Reshaping a nanobody against bacterial thioredoxin

The target is bacterial thioredoxin, a small redox protein, and the binder is a nanobody. Every structure here is a model, and every verdict on binding comes from a calculation rather than an experiment.

Target sequence: MVQLTRENFDEEVTEAVGRVLVDFWGPGCGPCRVMESVLEAVAARHPEVKVAQLDVAEHPDIAWAFRIVSVPTLLLFRDGVPVGEIVGAVPASRVEKLLAAA

Starting nanobody: QVQLQESGGGLVQAGGSLRLSCAASGTISGENMMGWYRQAPGKEREFVAAIMEDGMTLYADSVKGRFTISRDNAKNTVYLQMNSLKPEDTAVYYCAVLQQDVLTGEKYDYWGQGTQVTVSS

Predicted structure:
């Protein structure tokens, strides 16, 4: 999975064509590790979808700009625009539904 | 509706300390994050620090190690302890609450009126 920073966020997400699924996470967050495992499985099934992660403690300005109030939170981007969101750790089936609706 | 009341700003010498407080009235429900932005004259408002309901803290690089954010959920109050203040920290400091409804996903922003912090050299 792509590790997002201030330096690469625009290239990897806002300027990217297609779907990008961004996992907002933070250190010391047990549910974040659960969600990471779910996303690895989803990424394997959907090679056309870019799956990326952002550490909210290292990049709080980005987290605030996208209005992330808790972790884990998934944002789905399409052609650089947020089009879907899941708050909290969820099964892969919920992530699959988010992808299908976009 | 949430209303925010800030206190604790003022004038302080470089190297000194101030503690900002912001009390939220009304009900904060759902997932929420409380925090602080600041705006110096002629500059855009910039993020300072935030704290999530579960205690996760976020800090701008410029304040890490000098500022400490905390919250008292029973009082719906957020605090910003500002140590080792520099003239560059001079700004109006705004309390903010970002709330997300767990059923609809709708997000609501609440902003305080701002409190002036002035750090003299």
């Amino acid at each position: 999975m792509v590790q997002l920073t201030r330096e690469n966020f625009d290239e990897e997400v806002t300027e990217a064509v297609g779907r990008v699924l961004v996992d907002f996470w933070g250190p010391g967050c047990g549910p974040c590790r659960v969600m990471e495992s779910v996303l690895e499985a989803v990424a394997a099934r959907h090679p056309e979808v870019k799956v990326a992660q952002l550490d909210v403690a290292e990049h709080p300005d980005i987290a605030w700009a996208f209005r992330i109030v808790s972790v884990p939170t998934l944002l789905l981007f399409r052609d650089g625009v947020p089009v879907g969101e899941i708050v909290g750790a969820v099964p892969a089936s919920r992530v699959e539904k988010l992808l299908a609706a976009a | 509706q949430v209303q925010l009341q800030e206190s604790g700003g003022g004038l302080v010498q470089a190297g000194g300390s101030l503690r900002l407080s912001c009390a939220a009235s009304g009900t904060i429900s759902g997932e929420n994050m409380m925090g602080w932005y600041r705006q110096a004259p002629g500059k855009e408002r910039e993020f300072v620090a935030a704290i999530m309901e579960d205690g996760m803290t976020l800090y701008a690089d410029s304040v890490k190690g000098r500022f400490t954010i905390s919250r008292d959920n029973a009082k719906n109050t957020v605090y910003l302890q500002m140590n080792s203040l520099k003239p560059e920290d001079t700004a109006v400091y705004y309390c903010a609450v970002l709330q997300q409804d767990v059923l609809t996903g709708e997000k609501y922003d609440y902003w305080g009126q701002g409190t002036q912090v002035t750090v003299s050299s």

Residues are numbered sequentially along each chain, without an antibody scheme. The starting design sets Y37 from its framework, M33 from CDR1 and A96 from CDR3 against the target's helical W64, while framework F47 meets target P60. In CDR2, M52 covers the target loop from V69 to V71, M56 touches G26, and L58 rests on V56 and P60. CDR3 reaches a charged patch, where Q100 and K107 engage target E85, and K107 and D109 engage target R67.

Each candidate makes swaps in the best design so far, called the parent, and is compared with it.

1. A to W at position 50 and M to F at position 56, both in CDR2, are together predicted to be damaging. W50 reaches target A63 and W64, where alanine has no steady contact, and F56 extends from target G26 to P27, V56 and V71. However, the binder's Y37 loses its hydrogen bond to W64. The added bulk may shift the fit, though neither swap can be singled out. The parent stays.

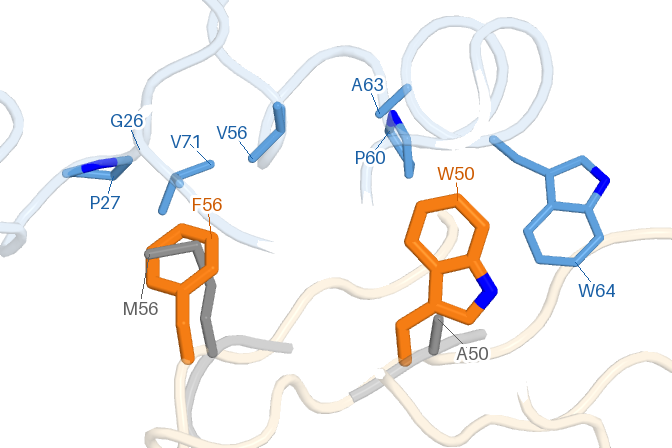
Swaps A to W at position 50 and M to F at position 56 near target G26, P27, A63 and W64, with old side chains gray, new ones orange and target residues blue. The close-ups each come from a single predicted structure, whose polar contacts are dashed; some don't hold up in repeat predictions, and the text doesn't count them.

2. A to Y at position 50, alone, is predicted to be neutral. The tyrosine lies against target W64, so there seems to be room for a ring, but the contact brings no evident benefit. The swap is not kept.

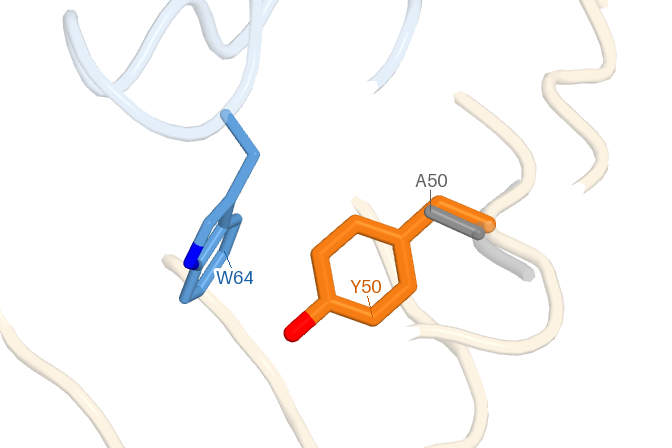
A to Y at position 50, beside target W64.

3. The calculation disfavors M to I at position 56 combined with Q to A at position 100. Isoleucine gives up target G26 and only grazes C29 and V71. In CDR3, alanine loses glutamine's contact with target V69 and its hydrogen bond to E85. Both side chains are shorter, and lost reach at either site could explain why the parent prevails.

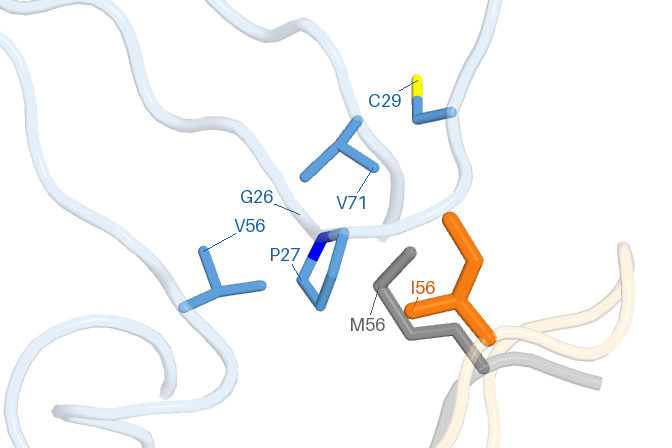
M to I at position 56, with target G26, C29 and V71.

4. Two CDR3 swaps, L to V at position 98 and Q to I at position 100, are predicted to be tolerated, with no clear gain. V98 keeps target R67 and V69 and adds W64. I100 retains V69 but cannot hydrogen-bond to E85, while the binder's E31 gains a hydrogen bond to target S70. These changes may offset one another, and the parent is unchanged.

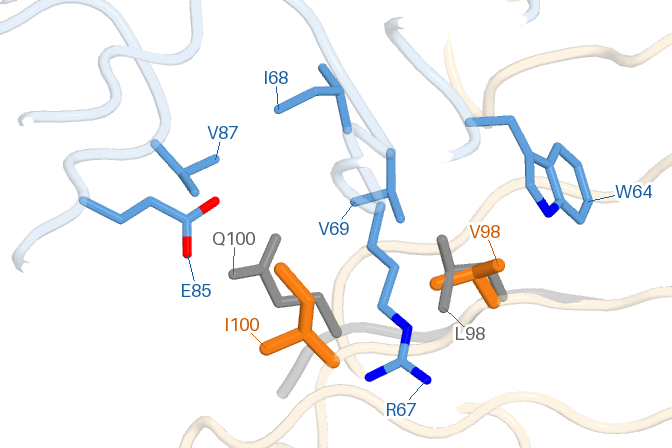
L to V at position 98 and Q to I at position 100, among target W64, R67, V69 and E85.

5. L to I at position 98, with D to E at position 109, is predicted to strengthen binding. Isoleucine adds target W64 to leucine's contacts with R67 and V69, and E109 preserves the salt bridge to R67. The binder's Y37 loses its hydrogen bond to W64, so that bond appears dispensable. Better nonpolar packing is a plausible cause, but the swaps share the credit. This candidate becomes the parent.

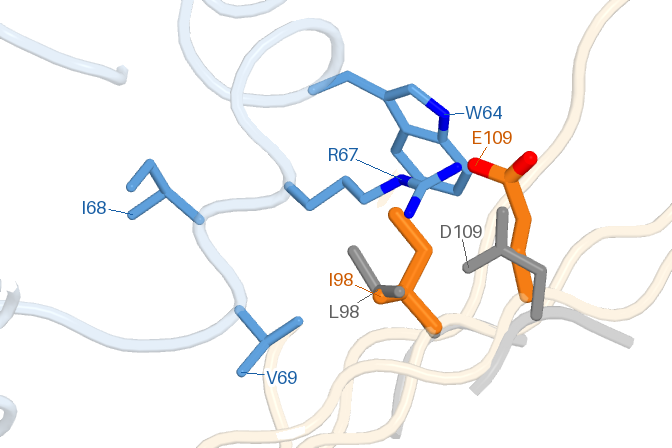
L to I at position 98 and D to E at position 109, near target W64, R67 and V69.

6. E to Y at position 31 and E to Y at position 109 are jointly predicted to be deleterious. In CDR1, Y31 settles against target V87, where glutamate only brushes V69, S70 and V87. Y109 still touches target R67 but has no negative charge to pair with it. The lost salt bridge is the likelier cost, and both swaps are dropped.

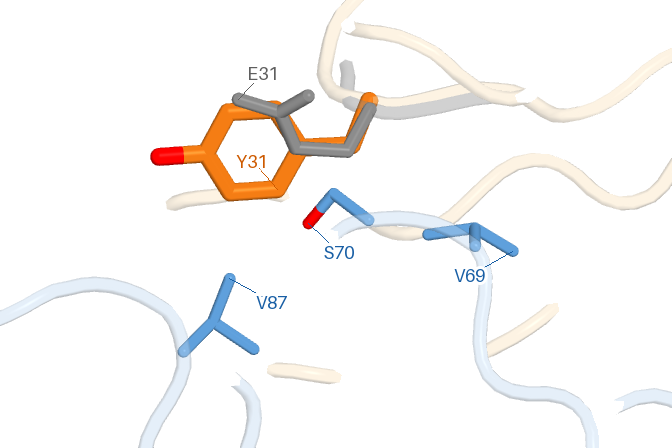
E to Y at position 31, with target V69, S70 and V87.

7. E to I at position 31 leaves predicted binding about the same. Glutamate's glancing contacts give way to a nonpolar one with target V69. This position seems to contribute little either way, and the parent keeps E31.

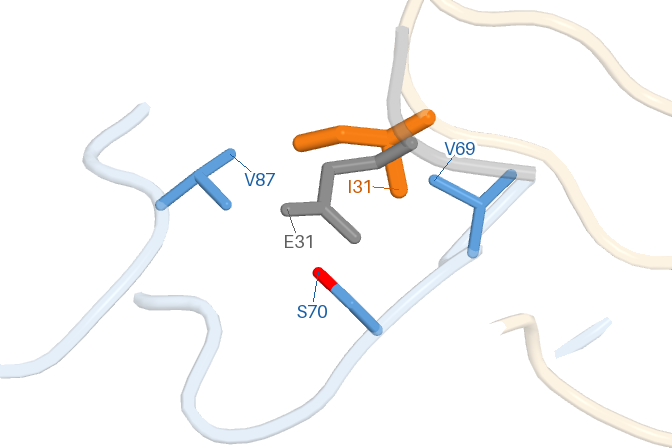
E to I at position 31, near target V69, S70 and V87.

8. Q to R at position 100 is favored by the calculation. In the parent, glutamine only hydrogen-bonds to target E85. Arginine makes that a salt bridge and also lies against V69 and V87. A long side chain with a positive tip suits an acid flanked by valines, which probably explains the gain from this single swap. The candidate is the new parent.

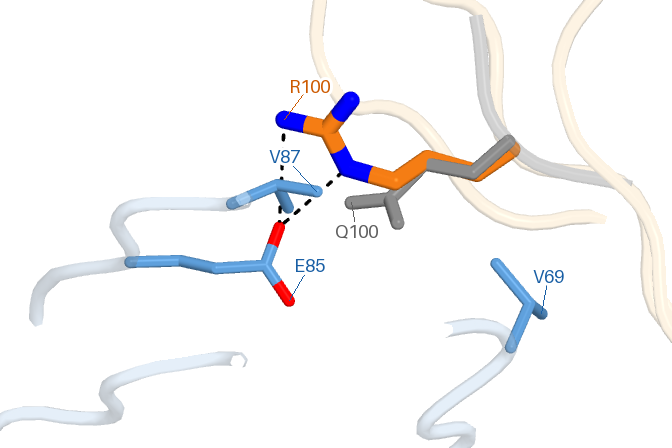
Q to R at position 100, with target V69, E85 and V87.

9. In CDR1, E to N at position 31 plus M to R at position 33 is predicted to weaken binding. N31 only skims target V69. R33 keeps methionine's contacts with W64 and V69 and adds a hydrogen bond to the I68 backbone. The binder's E53 gains contacts with V69 and S70, but its A50, M52 and R100 lose W64, V71 and V69 respectively. A charge in this nonpolar patch may unsettle its neighbors. Neither swap is kept.

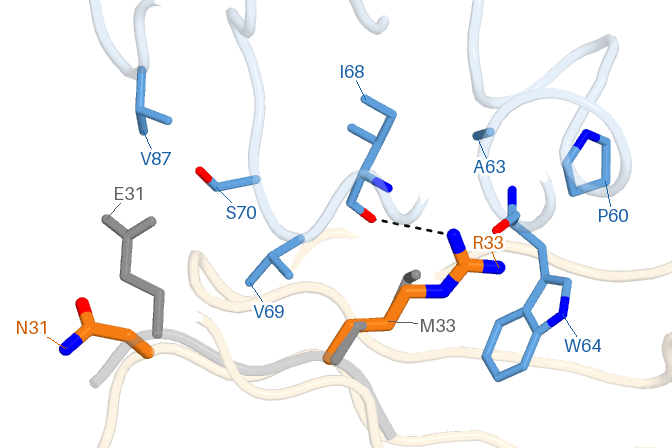
E to N at position 31 and M to R at position 33, near target W64, I68, V69 and S70.

10. Pairing K to R at position 107 with E to L at position 109 is predicted to be damaging. R107 preserves lysine's contacts with target R67 and its salt bridge to E85. L109 touches R67 without pairing with its charge, and the return of the hydrogen bond from binder Y37 to W64 does not compensate. As in candidate 6, suspicion falls on the missing acid. The parent stands.

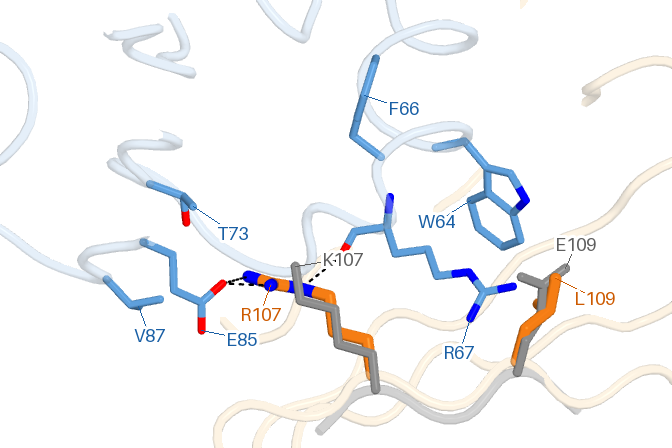
K to R at position 107 and E to L at position 109, with target W64, R67 and E85.

11. I to V at position 98 is predicted to be neutral. Valine touches the same target W64, R67 and V69, and the binder's E109 picks up a hydrogen bond to W64. Either branched side chain appears to fit, and I98 remains.

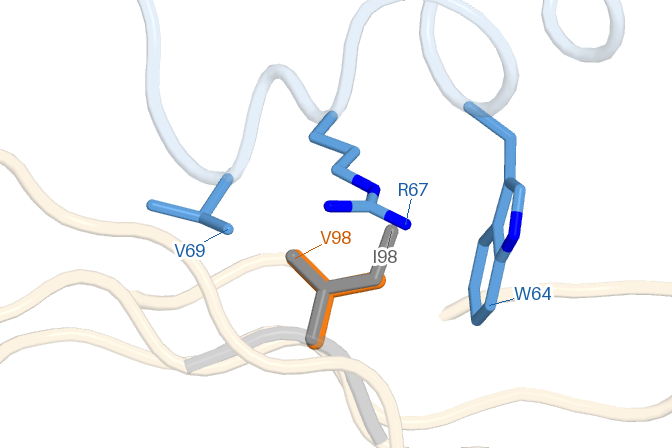
I to V at position 98, among target W64, R67 and V69.

12. M to Y at position 56 together with K to D at position 107 is strongly disfavored by the calculation. Y56 keeps target G26 and V71 and adds P27, including a hydrogen bond to its backbone. D107 still touches target R67 but loses the hydrogen bond to its backbone and the salt bridge to E85, which it may now repel. In CDR2, M52 loses target I68, L58 loses A57, and E53 loses its backbone hydrogen bond with V69. Charge reversal is the likelier culprit, though it is not tested alone. The parent is retained.

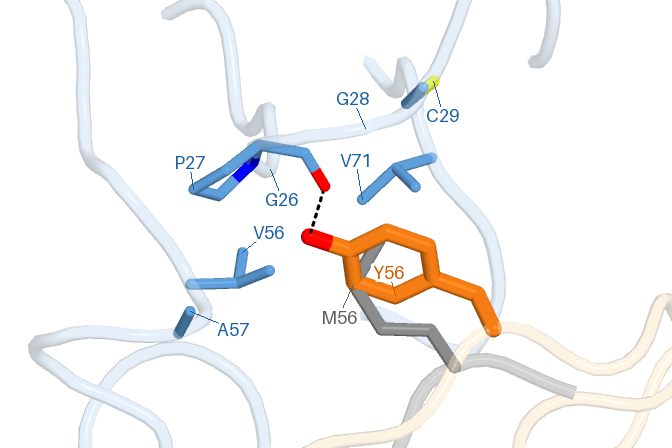
M to Y at position 56, beside target G26, P27 and V71.

13. D to S at position 54 and R to Y at position 100 are predicted to be deleterious as a pair. In CDR2, serine gives up a faint contact with target V71. Y100 keeps V87 but loses V69 and the E85 salt bridge, probably the greater cost. Binder E53 and L58 again lose their hold on V69 and A57, despite gains elsewhere at target W64 and S70. Both swaps are discarded.

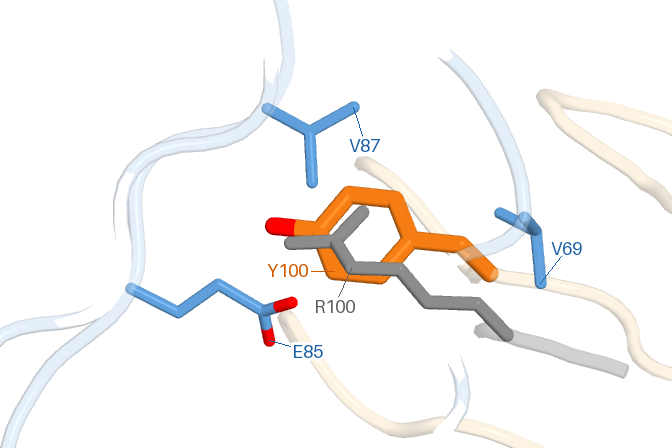
R to Y at position 100, near target V69, E85 and V87.

14. A to L at position 96, with R to M at position 100, is predicted to weaken binding greatly. L96 meets target W64 just as alanine does, and M100 keeps only V87. Binder E109 leans closer on target R67, but the same CDR2 contacts vanish as in candidate 12. Losing the E85 salt bridge likely hurts, and leucine may crowd W64, although the contacts do not show that. The parent stays.

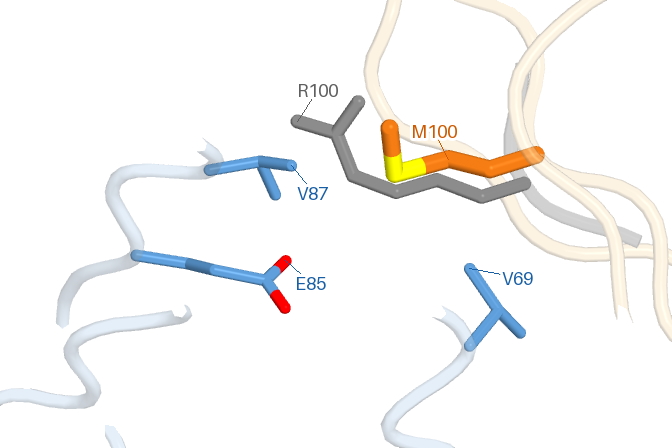
R to M at position 100, with target V69, E85 and V87.

15. On its own, A to E at position 50 is predicted to be severely damaging. The parent's alanine sits against target W64, whereas glutamate only grazes W64 and P60, and binder W111 gains a contact with W64. Since tyrosine is tolerated here in an earlier parent, the problem is probably a charge in nonpolar surroundings more than size. A50 is kept.

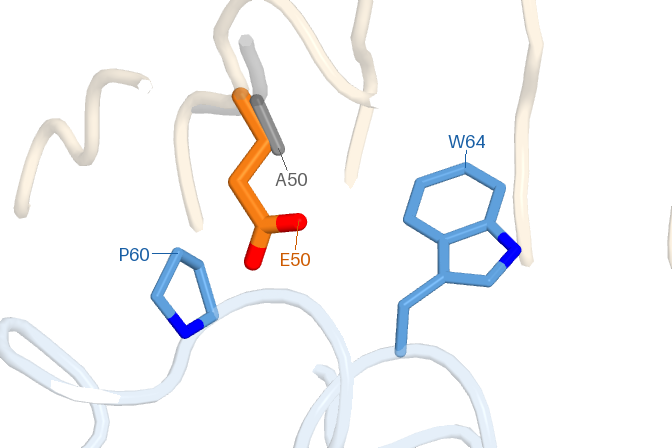
A to E at position 50, near target P60 and W64.

16. N to F at position 32 in CDR1, with E to D at position 109, is predicted to be advantageous. F32 only brushes target V69, as asparagine does, and D109 restores the starting residue while keeping the R67 salt bridge. The contacts do not explain the gain or assign it to either swap. Both are carried forward.

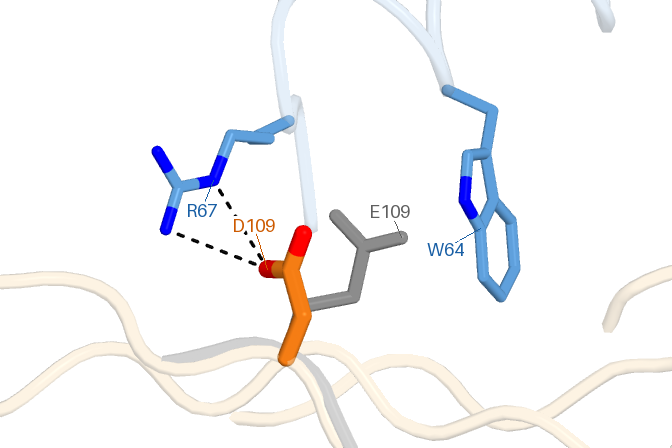
E to D at position 109, with target W64 and R67.

Candidate 16 is the best overall, with a confidently modelled interface and far better predicted binding than the start. Its net changes are N to F at position 32, L to I at position 98 and Q to R at position 100.

Final nanobody: QVQLQESGGGLVQAGGSLRLSCAASGTISGEFMMGWYRQAPGKEREFVAAIMEDGMTLYADSVKGRFTISRDNAKNTVYLQMNSLKPEDTAVYYCAVIQRDVLTGEKYDYWGQGTQVTVSS

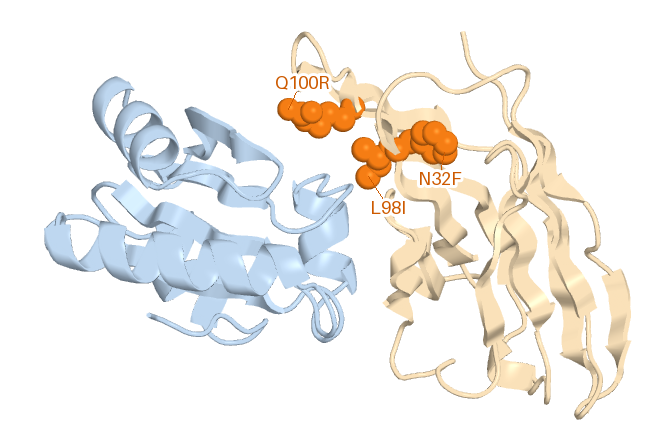
The final complex, with the target pale blue, the binder pale orange and side chains that differ from the start as orange spheres.

For this target, the predictions favor a nonpolar core with matched charges beside it. Binder M33, Y37, A50, A96 and I98 surround target W64, while F47, M52, M56 and L58 cover P60 and the nearby loops. Isoleucine or valine suits position 98, and position 50 does best uncharged. At the charged patch, the calculation prefers arginine at 100 and a positive residue at 107 facing target E85, with an acid at 109 facing R67.

The changes to avoid are those that put charge next to W64 or break these salt bridges, though much of that evidence comes from paired swaps. Extra aromatic contacts at positions 50 and 56 bring no predicted gain in the combinations tried.